Q: A tryptophan on a helix stands out at this site. What protein is it part of, and what is the binder?

A: The target is an MmcQ/YjbR family DNA-binding protein from Saccharibacillus, possibly a single domain of it, and the binder is an 86-residue minibinder. Every structure and effect here is predicted, with no binding measurements behind it.

Q: These are the sequences, then.

Target: MTDEWIRETCLELPGTEAFLKEEWGSLLYRIGGKYFAMRGTDNEGRQILTLKCDPRLAEEYRERYAQIVPGYYSNKSHWNSVLLEQGGLEPEFLRGMIRHSYELVRGGLTKKLRDELPPLPETS

Starting binder: NNRVYKLKVNIYRKDGTEAVASVEVDVTPGGKIPIQVDLDGDILEVDIPFLDEDSKLIEAVVNMQAEEGAIATVIANGFRFEVEIQ

Modelled complex:
């Protein structure tokens, strides 16, 4: 997966805004003022995508996939980081992780904020 | 000055004893205001990100002297950031 693919995949989700934070060298994605993805680099120079995840599922993913580690720059119970350079994750699996993160964040918005977002498209 | 400092950052709830995150950050002196960098030694300006469990982005900005073992503490949005130079 390229950075362009990641950007396109995040931005196709309704109401998503991209936010570049030059001080961290990070590109973040948010809805309703809340963040669901952070594309950046860890302290070892590894290229990462940090995504929110249900805590039980997050633990399962960390045990099952070497590419999935506790979230960097984030609450380690609720966030995972995907090591993008390692390979071995199918693009559609990562798309599902991105959508999962988005849905968790969207579901945590107030009703007012959710009503201001475009409708969530049907899955194909 | 192109020296790189490695910082260990532990993040707690303001009155908490258990870290909710631990990270390492590499920084260079100079920050955003380079003409004030070296009055009597290196000054580090660090902007530390943290994504909390409510999908909020917390930013802590720390200014500290670049001394071995130096420790700085910053409170941001109910979280305590403890920053130590390695």
């Amino acid at each position: 997966m390229t950075d362009e693919w990641i950007r396109e995949t995040c931005l196709e989700l309704p109401g998503t805004e991209a936010f570049l934070k030059e001080e961290w060298g990070s590109l973040l994605y948010r809805i309703g003022g809340k963040y669901f993805a952070m594309r950046g680099t860890d302290n070892e120079g590894r290229q990462i995508l940090t995504l929110k995840c249900d805590p039980r599922l997050a633990e399962e993913y960390r045990e099952r996939y070497a590419q999935i580690v506790p979230g960097y720059y984030s609450n380690k119970s609720h966030w995972n980081s995907v090591l993008l350079e390692q390979g071995g994750l199918e693009p559609e699996f990562l798309r599902g992780m991105i959508r999962h993160s988005y849905e968790l964040v969207r579901g945590g918005l107030t009703k007012k904020l959710r009503d201001e977002l475009p409708p969530l498209p049907e899955t194909s | 000055n192109n020296r790189v400092y490695k910082l260990k950052v532990n993040i707690y709830r303001k009155d908490g004893t258990e870290a909710v995150a631990s990270v390492e950050v590499d920084v260079t002196p100079g920050g955003k205001i380079p003409i004030q960098v070296d009055l009597d030694g290196d000054i580090l300006e660090v902007d530390i990100p943290f994504l909390d469990e409510d999908s909020k982005l917390i930013e802590a900005v720390v200014n500290m002297q670049a001394e071995e073992g130096a420790i700085a503490t910053v409170i941001a949005n109910g979280f305590r950031f403890e920053v130590e130079i390695q």

Call the best design so far the template. Binder Asp52 makes a backbone hydrogen bond to target Trp79. Does D52N raise, lower or preserve predicted binding?

A: It lowers it sharply, leaving no reliable pose. Asparagine could make the same backbone bond, so the lost charge may matter.

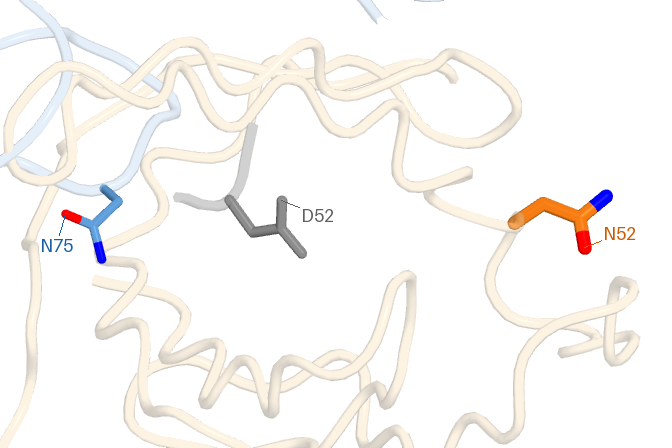
D52N overlaid on the template pose near target Asn75, with the old side chain gray, the new one orange and target residues blue. Throughout, dashed lines are the polar contacts of just the one model drawn; the text follows the consensus of the predictions, so the two can differ.

Q: Binder Val23 rests against target Tyr72 and Tyr73. Does V23I compromise recognition?

A: No, predicted recognition improves, and this mutant becomes the template. Ile23 packs against Tyr73 alone, perhaps fitting that ring better with its extra carbon.

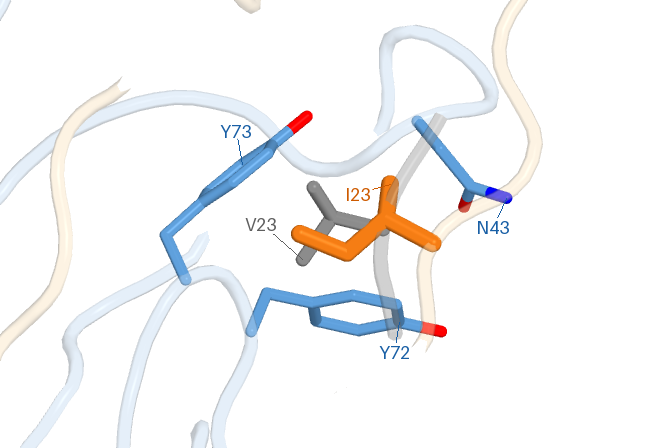
V23I with target Asn43, Tyr72 and Tyr73.

Q: Binder Asp54 forms a salt bridge with target Lys34. True or false: D54S weakens predicted binding.

A: True, by a wide margin. No convincing complex emerges, probably because serine offers the lysine no opposite charge.

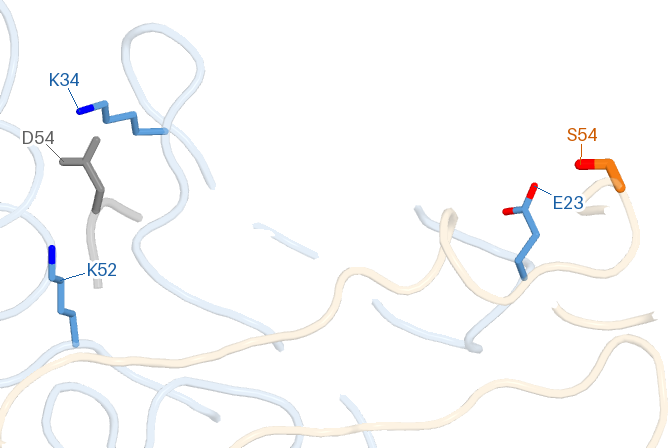
D54S overlaid on the template pose, with target Glu23, Lys34 and Lys52.

Q: Binder Leu57 lies against target Trp24, Leu28 and Tyr35. Is L57S harmful or helpful?

A: Very harmful in the prediction, which finds no dependable pose. A small polar side chain presumably leaves this hydrophobic patch uncovered.

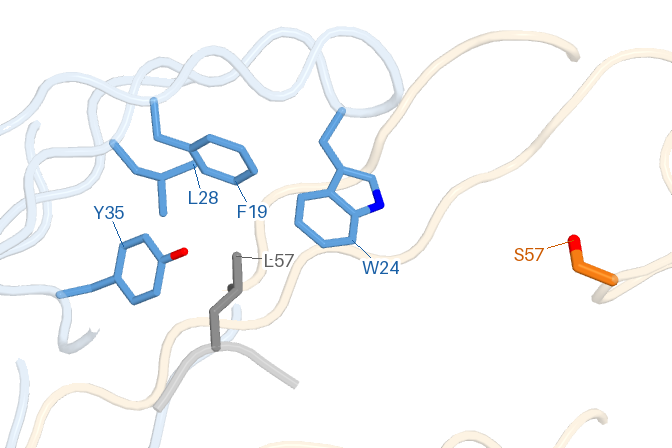
L57S overlaid on the template pose, with target Phe19, Trp24, Leu28 and Tyr35.

Q: Binder Ile33 touches target Thr41, while binder Asn77 has no consistent contact. What does I33S+N77D do to predicted binding?

A: It lowers it greatly, and the binder's placement becomes uncertain. Lost loop packing or the added charge could be responsible; the two are not separated.

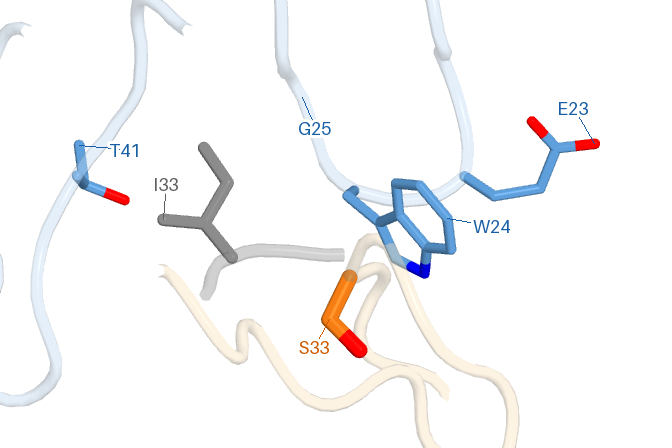
I33S overlaid on the template pose, with target Glu23, Trp24, Gly25 and Thr41.

Q: Binder Glu59 pairs with target Lys21 and leans on target Trp24. Does E59D impair recognition?

A: Yes, predicted recognition suffers. Asp59 still touches Trp24, but the salt bridge disappears, as do binder Asp47's backbone bond and packing with Trp24. Aspartate seems too short to reach the lysine.

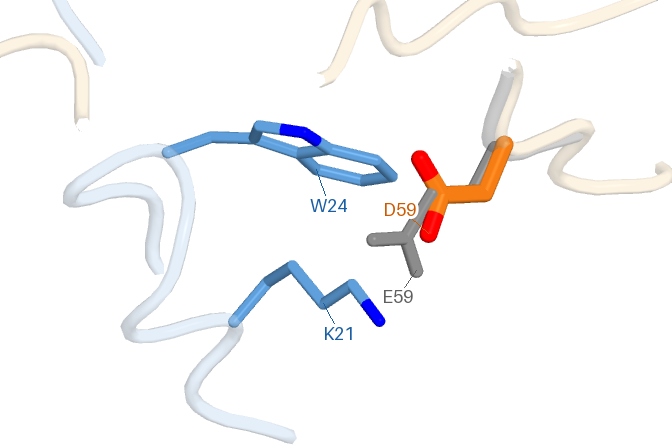
E59D with target Lys21 and Trp24.

Q: Binder Lys32 touches target Glu23. Binder Glu53 contacts target His78 and makes a backbone hydrogen bond to target Lys52. True or false: K32R+E53A binds less well than the template.

A: True, it is predicted to bind far less well. Neither new residue holds a lasting contact, and binder Val20 loses its backbone bond to target Lys76. Either mutation might have shifted the binder.

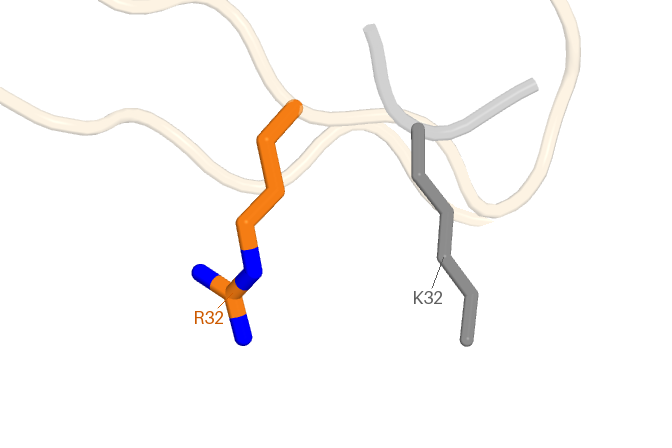
K32R, with the old binder overlaid on the new pose.

Q: Binder Glu24 makes a backbone hydrogen bond to target Asn43. Binder Leu51 nestles among target Tyr35, Met38, Ser74 and Trp79, pairing its backbone with Tyr73 and Asn75. Does E24M+L51I help or harm?

A: It harms the modelled complex badly. Met24 adds a backbone bond to target Tyr72, and binder Ser55 gains contact with Trp79. Ile51 keeps its backbone bonds but loses Tyr35 and Ser74, while binder Asp47 leaves target Trp24 and binder Leu57 leaves target Leu28. Isoleucine's earlier branching may fit poorly, though Met24 could contribute.

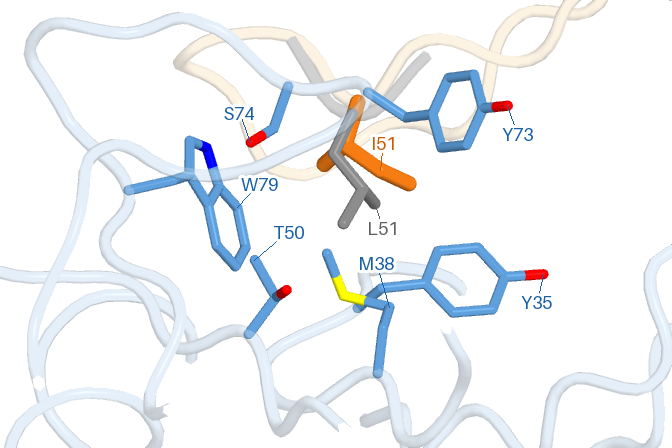
L51I with target Tyr35, Met38, Thr50, Tyr73, Ser74 and Trp79.

Q: Binder Pro34 sits against target Tyr73. Binder Ser55 touches target Lys34 and Val105, hydrogen-bonds to Lys52 and pairs its backbone with Tyr35. Does P34M+S55W raise, lower or preserve binding?

A: Predicted binding falls steeply, with no trustworthy pose. Tryptophan may crowd the serine's niche, or losing proline may loosen the loop.

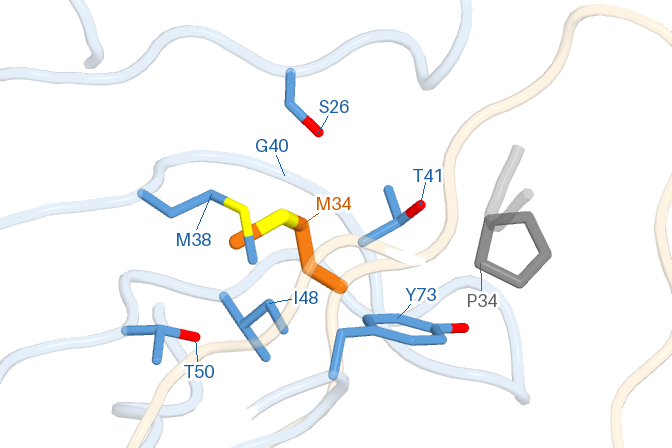
P34M overlaid on the template pose, with target residues including Met38, Thr41 and Tyr73.

Q: Back to binder Asp54 and its salt bridge with target Lys34. Does D54A compromise recognition?

A: Yes, severely: the prediction settles on no clear pose. Alanine, like serine, lacks the carboxylate, which suggests the negative charge matters.

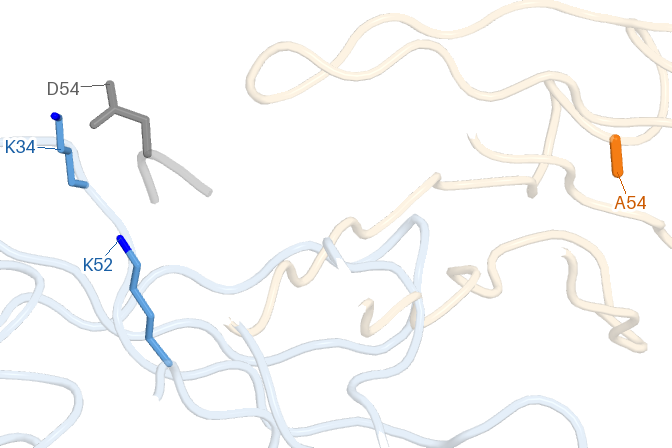
D54A overlaid on the template pose, with target Lys34 and Lys52.

Q: Binder Gln36 packs against target Glu23. True or false: Q36N reduces predicted binding.

A: True, and heavily, with no reliable docking. The amide is retained, so the shorter reach may be the cause, though this contact hardly explains so large a drop.

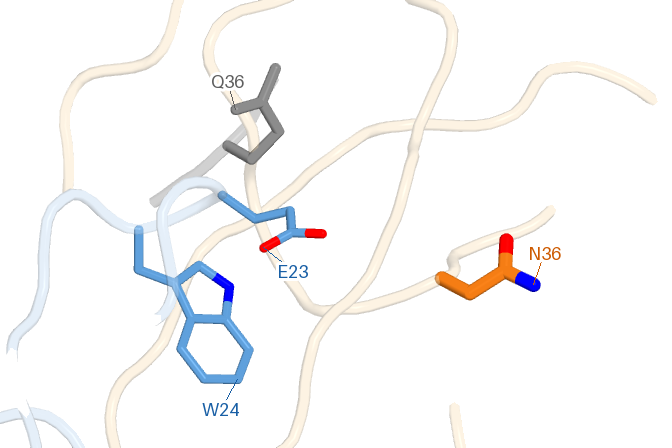
Q36N overlaid on the template pose, with target Glu23 and Trp24.

Q: Binder Ser55 sits among target Lys34, Tyr35, Lys52 and Val105. Is S55Y helpful or harmful?

A: Very harmful, as modelled, leaving no credible pose. With this mutation made alone, the likely lesson is that an aromatic ring is too bulky here.

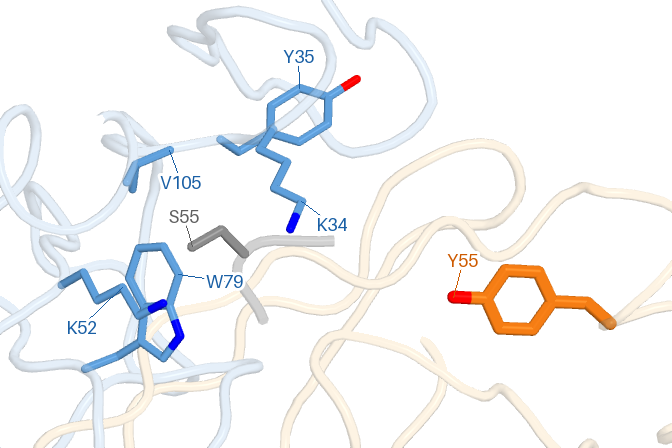
S55Y overlaid on the template pose, with target Lys34, Tyr35, Lys52, Trp79 and Val105.

Q: Binder Glu24 and Asp52 make backbone hydrogen bonds to target Asn43 and Trp79, respectively. How does E24Q+D52E affect predicted binding?

A: It lowers it drastically, and no well-defined complex forms. Alongside D52N, this hints that position 52 needs aspartate's length as well as its charge, but Gln24 may share the blame.

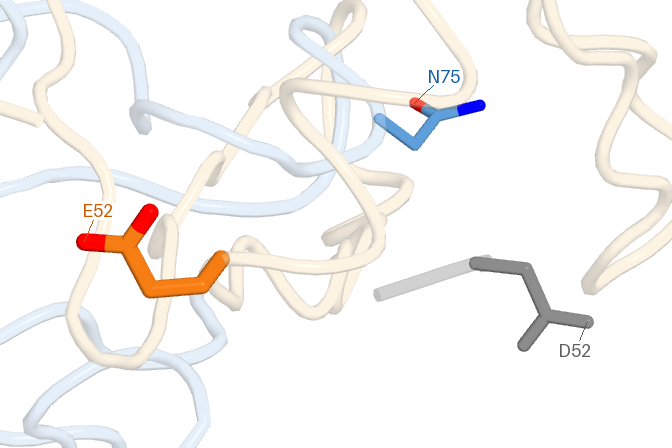
D52E overlaid on the template pose, with target Asn75.

Q: Binder Glu24 has that backbone bond to target Asn43, and binder Gly31 has no regular contact. Does E24D+G31S impair recognition?

A: No, predicted recognition improves, and both mutations join the template. Asp24 keeps the bond, and Ser31 only grazes target Glu23. Binder Pro34 gains packing with target Trp24 and Met38, plus a backbone bond to Trp24, while binder Asp47 lets go of Trp24 and binder Leu57 loses target Leu28. The loop may seat better, but neither mutation can be credited alone.

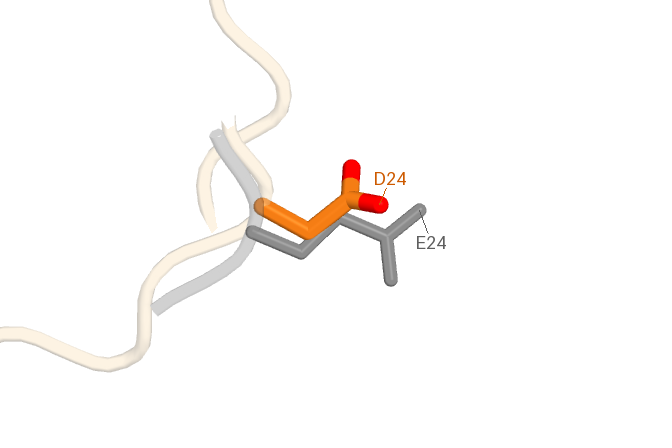
E24D, with no target residue near enough to draw.

Q: Binder Ile23 packs against target Tyr73, and binder Glu53 touches target His78, with a backbone bond to Lys52. True or false: I23V+E53S weakens predicted binding.

A: True, greatly. Both positions keep their contacts, and Ser53 adds target Asn75. Binder Ile33 regains target Thr41 and binder Asp47 regains target Trp24, but binder Pro34 loses Trp24 and Met38. Undoing V23I probably costs something, as may removing an acid near Lys52.

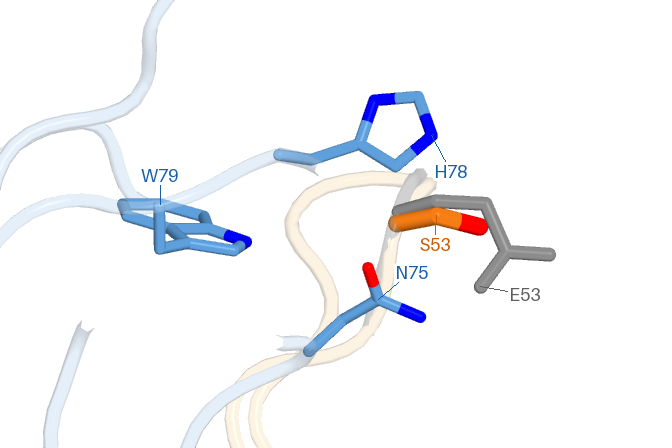
E53S with target Asn75, His78 and Trp79.

Q: Binder Lys32 brushes target Glu22 through Gly25, and Thr41. Binder Leu51 still sits among target Tyr35, Met38, Ser74 and Trp79. Is K32E+L51I harmful or helpful?

A: Strongly harmful in the model. Glu32 brushes only Glu22, Glu23 and Trp24, Ile51 again loses Tyr35 and Ser74, and binder Pro34 loses Met38. The repeated loss points to isoleucine's shape, although Glu32 may also be repelled by the target's glutamates.

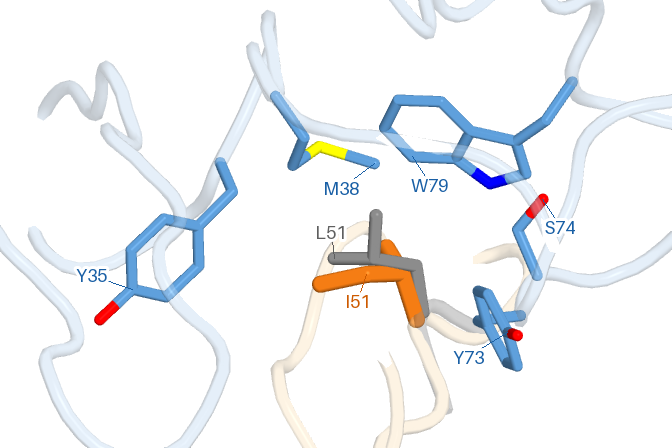
L51I with target Tyr35, Met38, Tyr73, Ser74 and Trp79.

Q: Which design is best overall?

A: The one with V23I+E24D+G31S, which has a confidently modelled interface and is predicted to bind far better than the start.

Final binder: NNRVYKLKVNIYRKDGTEAVASIDVDVTPGSKIPIQVDLDGDILEVDIPFLDEDSKLIEAVVNMQAEEGAIATVIANGFRFEVEIQ

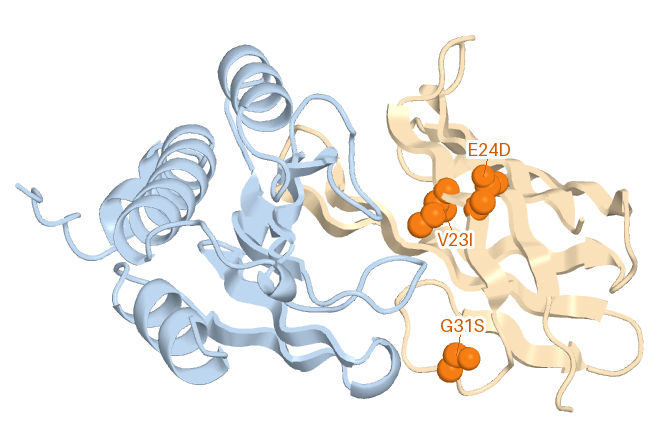
The whole final complex, with the target pale blue, the binder pale orange and the changed side chains as orange spheres.

Q: What does this target want from a binder?

A: The predictions favor a backbone-bonded stretch from binder Leu51 to Ser55, with hydrophobic packing around it. Leu51 fits among target Tyr35, Met38, Ser74 and Trp79, Leu57 covers target Trp24 and Tyr35, and Ile23 meets target Tyr73. Binder Pro34 and Gln36 also pack against Trp24.

They also favor acids on the binder: Asp52, Asp54 near target Lys34, Glu59 long enough to reach target Lys21, and less certainly Glu53. Asp24 and Ser31 are supported only as a pair.

Avoid neutralizing position 52 or 54, shortening 36 or 59, putting a bulky ring at 55 or a small polar residue at 57, and probably isoleucine at 51.